Biochemist: The surface to be covered is a patch of loops and helices on a DUF3795 domain-containing protein from a Deltaproteobacteria bacterium.

The target is: MIKLACCGDDCNFCPRYDATLNQDKQKLKEIAVLWQKIGWRENIDPPETLACYGCETFNRPCEYKVRECCIEKNIDNCGKCESYPCDKIEKAYEITQINIERYKDLLSKEEYEVFVKAFFSKKDNLDRVNREFKNKKKN

The starting 69-residue minibinder is: GRFTERQIDRFLEAYEQAVALMGDPEEAGRHLAEMRAYSGDASPEFVERFAEAAKSLSLEELREFLRSV

Predicted structure:
């Protein structure tokens, strides 16, 4: 089953979501180290702060504000929005293009392949959802 | 109540995962309630009440607690 974040990231490949579902504390420790190494966290934070329980429960501010928007509209992700694509999600796509090149040298080949699936495929994922959403409306 | 049934379901799912990860119901409850207080969805009073309830209440009882707030 596909599990997408509000922004179109793929939770099925996300190390944080996977480690959380499996109650894997050691993996969360490794993730905390990796997140600091690549600059996604300033410090090596306590492992439990790297846990992810899904967008609707994890209320930290979204950089792109799409999580807050999806919650307000009561939709699973931006692909189910009548106005898709909007300026908010297009900004996330713009940042993704920068990240695709930025992290190639910071991550192992295996880590990078996971990151591409989990974090660098938002547009492909949401375009697919939006096509399905629009087809249901026509039918 | 302040929370929809969908919000309650997701919060309790996260709570169960947090308990499994952290090993302590009160600590897990406080952690998740604080995340909602950070976003403005819950008050500091809610954080303390939920953490206290998590010490002794079953999941079903916590669901009723959330419905009552």

Structural biologist: Every structure and effect on binding here is computed by a prediction model, not measured.

Biochemist: The starting binder has no reliable placement, so no contacts can be assigned. Does predicted binding survive mutating its arginine 6 to lysine and alanine 18 to proline, both in helix 1?

Structural biologist: No, it weakens, and the placement stays uncertain. Proline may disturb the helix, but the two effects are inseparable.

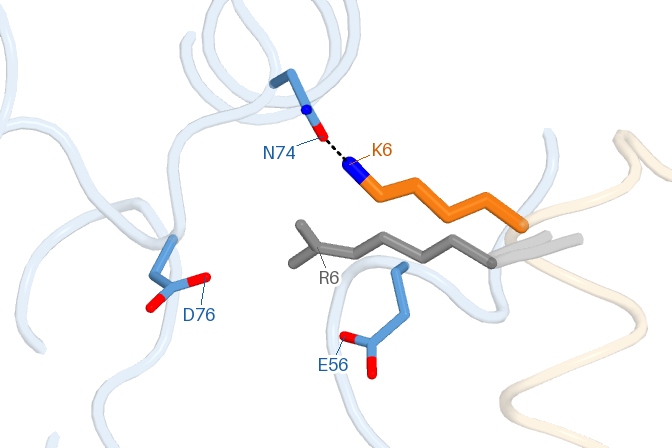
Arginine 6 (gray) to lysine (orange), with target Glu56, Asn74 and Asp76 (blue). These views use one predicted model apiece and draw its polar contacts as dashes; a bond that most other predictions lack is treated as absent in the text.

Biochemist: In that helix, is alanine 20 to glutamate with leucine 21 to phenylalanine better, worse or the same?

Structural biologist: Predicted to be worse, with no dependable contacts to explain why.

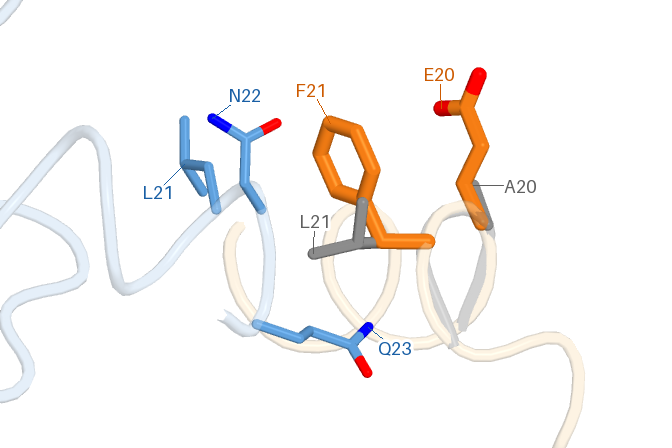
Alanine 20 to glutamate and leucine 21 to phenylalanine, overlaid, with target Leu21, Asn22 and Gln23.

Biochemist: Would leucine 21 to tryptophan alone be preferred?

Structural biologist: No, the start is expected to bind better. This variant also lacks a clear placement.

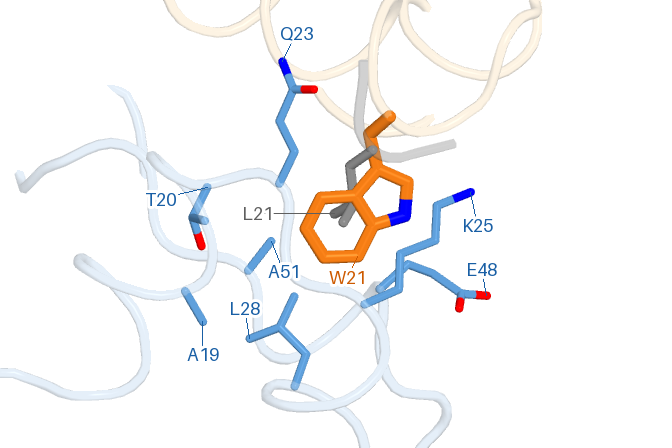
Leucine 21 to tryptophan, with target Gln23, Lys25 and Leu28.

Biochemist: Does binding survive leucine 21 to arginine intact?

Structural biologist: No, it weakens in the model. With the placement still unresolved, the cause is unclear.

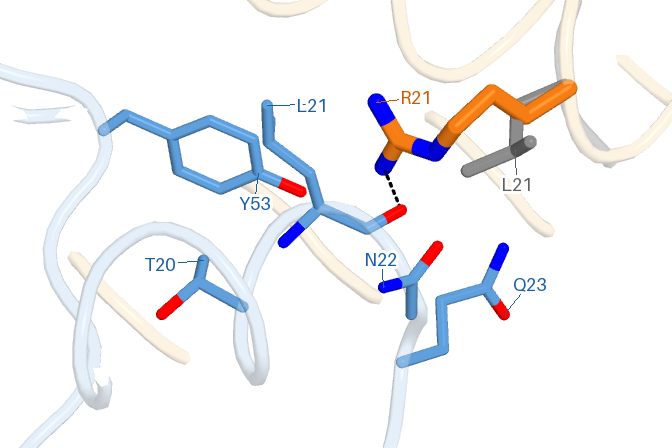
Leucine 21 to arginine, overlaid, with target Thr20, Gln23 and Tyr53.

Biochemist: How does alanine 20 to glycine, with leucine 32 to isoleucine in helix 2, compare?

Structural biologist: Predicted binding is better, and this becomes the working design. The binder now settles, with Ile32 against target Tyr53 and Gly20 grazing target Gln23. Isoleucine may suit the aromatic ring, though either mutation could be responsible.

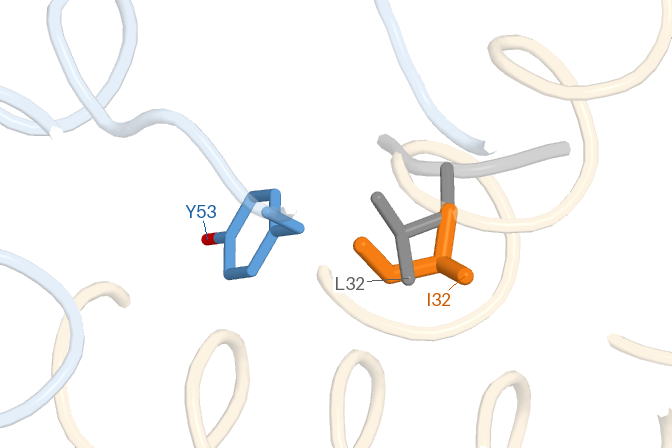
Leucine 32 to isoleucine, with target Tyr53.

Biochemist: Binder Gln17, in helix 1, rests on target Tyr53. Would glutamine 17 to methionine be preferred?

Structural biologist: Yes, it is predicted to bind far better and joins the working design. Met17 reaches target Tyr17, Thr20, Leu21 and Tyr53, so a flexible nonpolar chain probably fits this largely hydrophobic patch. Elsewhere, binder Arg6 gains packing and a backbone hydrogen bond at target Asn74, and binder Arg10 a salt bridge to target Asp76, while binder Met22 leaves target Glu48.

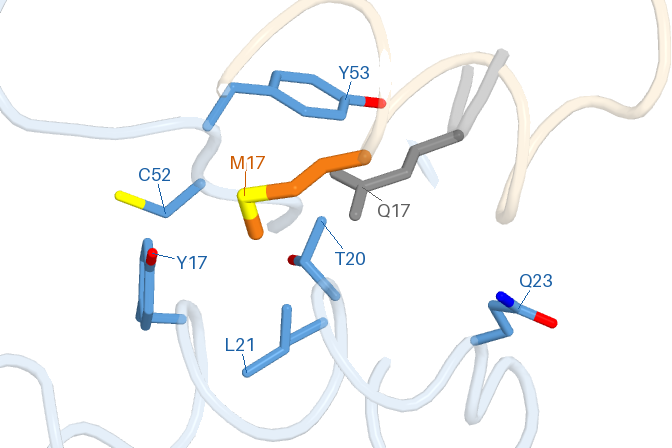
Glutamine 17 to methionine, with target Tyr17, Thr20, Leu21 and Tyr53.

Biochemist: Binder Gly20 grazes target Gln23, and Ile32 now meets target Tyr53 and Thr57. Does binding survive glycine 20 to lysine with isoleucine 32 to serine?

Structural biologist: No, predicted binding falls sharply and the placement becomes unreliable. Small, polar serine may forfeit the packing, though lysine could contribute.

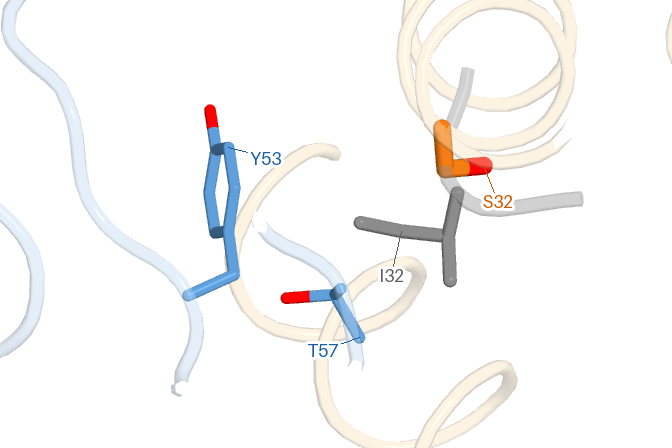
Isoleucine 32 to serine, with target Tyr53 and Thr57.

Biochemist: In helix 1, Glu13 brushes target Lys3, and Met17 occupies its patch. Is glutamate 13 to arginine with methionine 17 to proline better, worse or the same?

Structural biologist: Far worse in the prediction, with no settled placement. Proline plausibly costs both packing and helix stability; arginine's share is unknown.

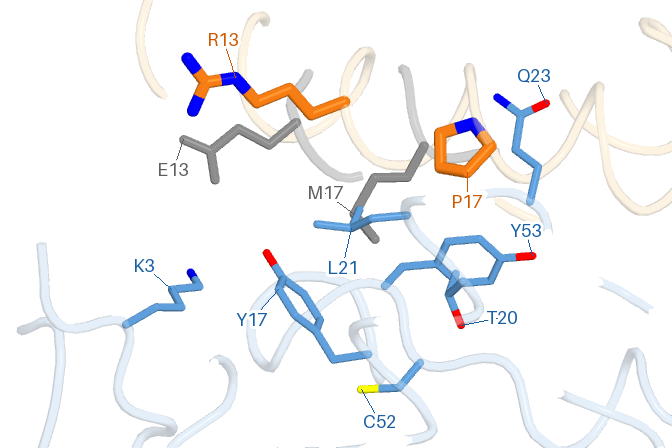
Glutamate 13 to arginine and methionine 17 to proline, with target Lys3, Tyr17 and Tyr53.

Biochemist: Would glutamate 13 to leucine alone be preferred?

Structural biologist: No, the working design is expected to bind better. Leucine only skims target Met1 and Tyr17, perhaps giving up a weak attraction to target Lys3.

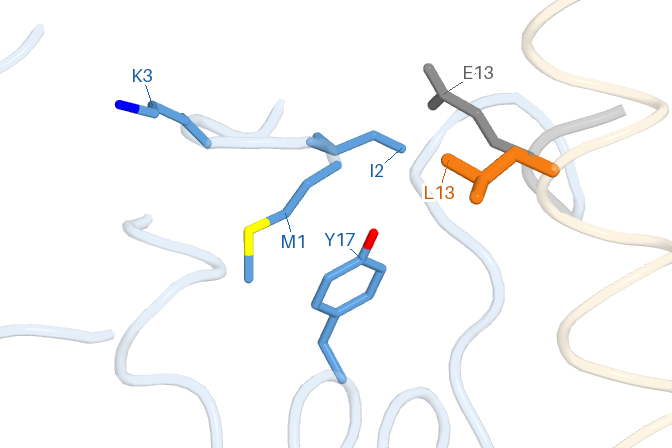
Glutamate 13 to leucine, with target Met1, Lys3 and Tyr17.

Biochemist: Back at the hydrophobic patch, does binding survive methionine 17 to valine?

Structural biologist: No, modelled binding weakens greatly. Valine keeps target Thr20, Leu21 and Tyr53 but misses Tyr17, suggesting that reach matters. Binder Arg6 also loses its packing against target Asn74, and Arg10 its bridge to target Asp76.

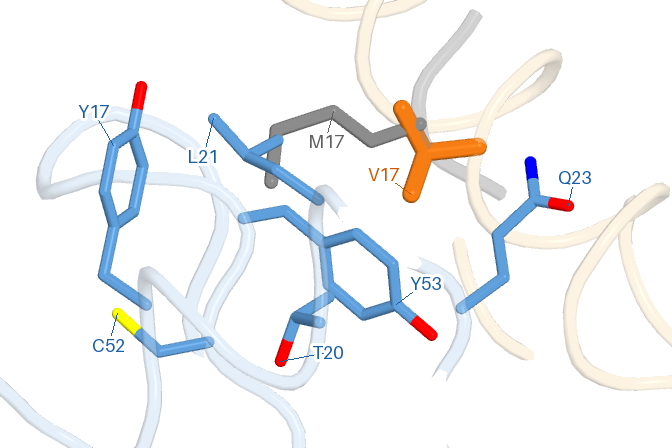
Methionine 17 to valine, with target Tyr17, Thr20, Leu21 and Tyr53.

Biochemist: Binder Arg6 forms salt bridges with target Glu56 and Asp76 and hydrogen bonds to Asn74. How does arginine 6 to glutamine with methionine 17 to glutamate compare?

Structural biologist: It is computed to be far worse, without a trustworthy placement. Removing a charge beside acids and adding one at a nonpolar patch could both hurt.

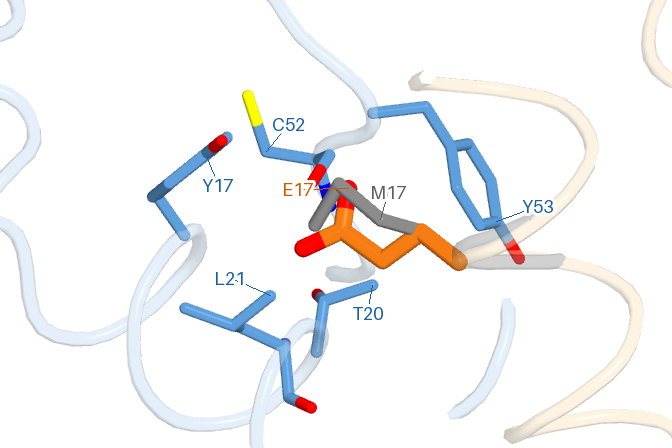
Methionine 17 to glutamate, overlaid on the earlier pose, with target Tyr17, Leu21 and Tyr53.

Biochemist: Binder Arg10 pairs with target Asp76, though near the like-charged Lys3; Arg36, in helix 2, pairs with target Glu56. Would arginine 10 to tyrosine with arginine 36 to alanine be preferred?

Structural biologist: No, predicted binding is far worse. Tyr10 lies against target Glu56 and Thr57, Ala36 makes no lasting contact, and the binder shifts, costing Arg6 and Met17 some contacts. The lost salt bridges are a likely cause.

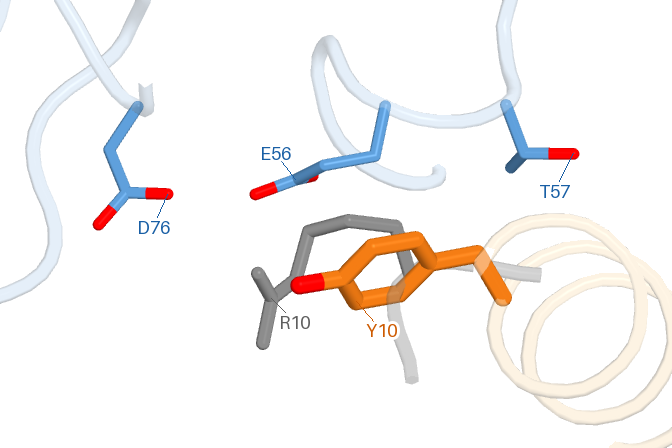
Arginine 10 to tyrosine, with target Glu56, Thr57 and Asp76.

Biochemist: Binder Arg6 and Arg36 share target Glu56. Does binding survive arginine 6 to glutamine with arginine 36 to methionine?

Structural biologist: No, it drops steeply in the model. The binder shifts, Gln6 hardly reaches target Asn74, and Met36 meets target Thr57 while Ile32 loses it. Neutral side chains apparently cannot replace the charge pairing.

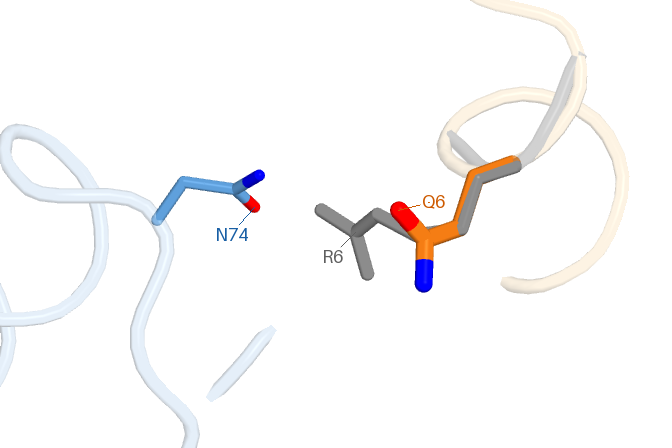
Arginine 6 to glutamine, overlaid, with target Asn74.

Biochemist: Near Arg36 in helix 2, Tyr38 covers target Phe58, Asn59, Arg60 and Pro61. Is arginine 36 to isoleucine with tyrosine 38 to glutamate better, worse or the same?

Structural biologist: Predicted to be far worse. Ile36 touches target Thr57, Ile32 loses it, and Glu38 hydrogen bonds to target Asn59. That presumably fails to repay the lost salt bridge and packing.

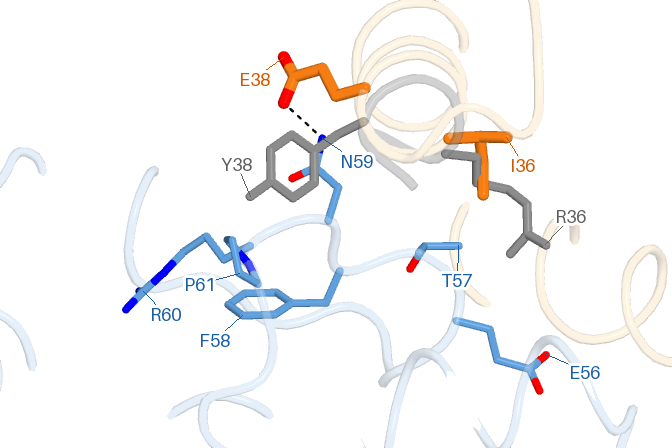
Arginine 36 to isoleucine and tyrosine 38 to glutamate, with target Glu56 through Pro61.

Biochemist: Binder Glu60, in helix 4, has no persistent target contact. Would glutamate 60 to aspartate be preferred?

Structural biologist: No, neither is predicted to bind better, so glutamate stays. Aspartate keeps the charge and is likewise unengaged.

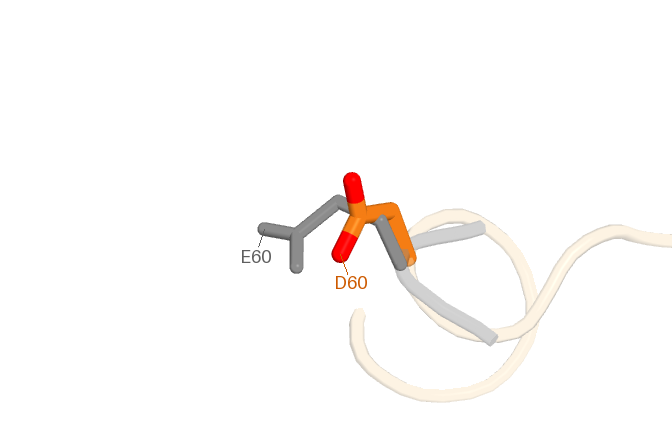
Glutamate 60 to aspartate, with no target residue nearby.

Biochemist: Beside target Lys3 again, does binding survive glutamate 13 to isoleucine?

Structural biologist: No, predicted binding weakens. Isoleucine just brushes target Met1. Binder Arg36 and Ser39 gain contacts while Arg6 and Ala14 lose some. As with leucine, the missing negative charge may matter.

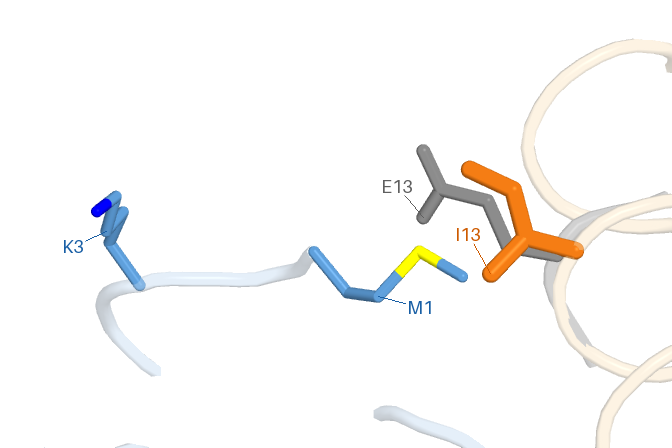
Glutamate 13 to isoleucine, with target Met1 and Lys3.

Biochemist: Binder His31, in helix 2, leans on target Tyr53. How does histidine 31 to isoleucine compare?

Structural biologist: About the same in the model, so histidine stays. Isoleucine holds no stable contact, suggesting this one is dispensable.

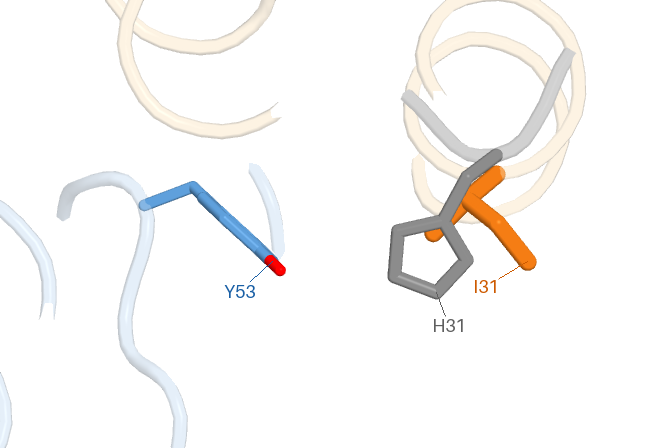
Histidine 31 to isoleucine, with target Tyr53.

Biochemist: Binder Arg6 and Arg10 both pair with target Asp76. Would arginine 6 to leucine with arginine 10 to alanine be preferred?

Structural biologist: No, the working design is expected to bind far better. The variant has no reliable placement, probably because neither replacement complements the target's acids.

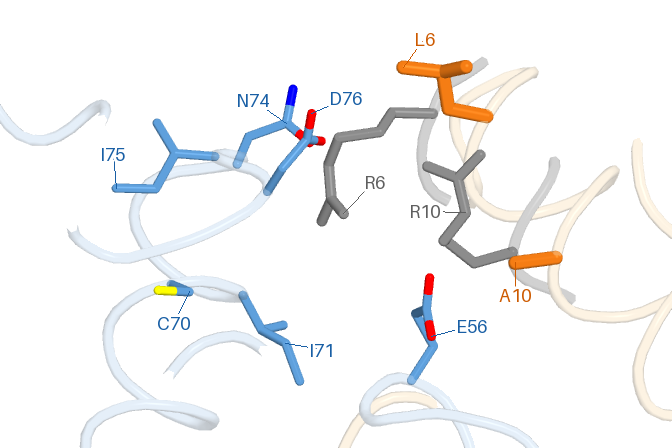
Arginine 6 to leucine and arginine 10 to alanine, with target Glu56, Asn74 and Asp76.

Biochemist: Over the target loop from Phe58 to Pro61, does binding survive tyrosine 38 to aspartate alone?

Structural biologist: Yes, predicted binding is about the same, though tyrosine is kept. Aspartate makes no lasting contact, hinting that the earlier loss with mutations at 36 and 38 owes more to removing Arg36.

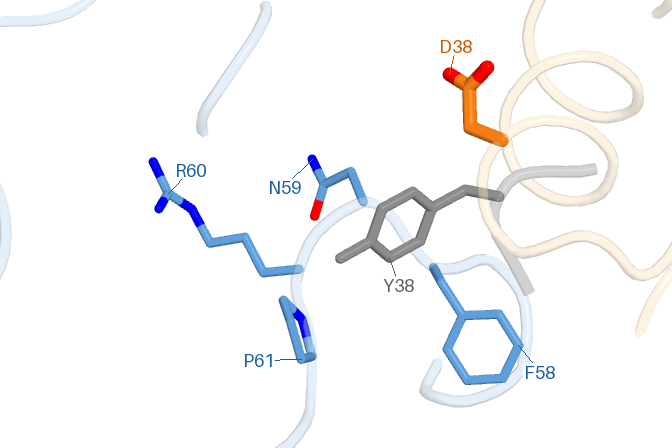
Tyrosine 38 to aspartate, with target Phe58, Asn59, Arg60 and Pro61.

Biochemist: Which design is best overall?

Structural biologist: The one carrying glutamine 17 to methionine, alanine 20 to glycine and leucine 32 to isoleucine. It has a confidently modelled interface and is predicted to bind far better than the start.

Its sequence is: GRFTERQIDRFLEAYEMAVGLMGDPEEAGRHIAEMRAYSGDASPEFVERFAEAAKSLSLEELREFLRSV

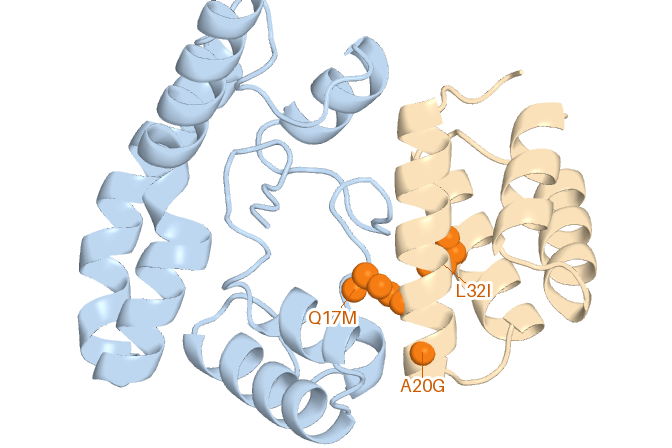
The final complex, with the target pale blue, the binder pale orange and mutated side chains as orange spheres.

Biochemist: So what does this target want from a binder?

Structural biologist: The predictions favor nonpolar packing around target Tyr53, alongside positive charge facing target Glu56 and Asp76. The clearest preference is for long, flexible methionine at binder position 17. Binder Ile32 also packs around Tyr53, although its benefit cannot be separated from Gly20's, as do the unvaried Ala14, Ala18 and Met35. Arginines at binder positions 6, 10 and 36 supply the salt bridges, with the evidence coming from paired mutations. Binder His31 and Tyr38 touch the target yet appear replaceable.

The predictions argue against shortening the side chain at 17, replacing Glu13 with a nonpolar residue and, judging from paired mutations, neutralizing the arginines, putting proline in helix 1, or placing glutamate at 17 or serine at 32.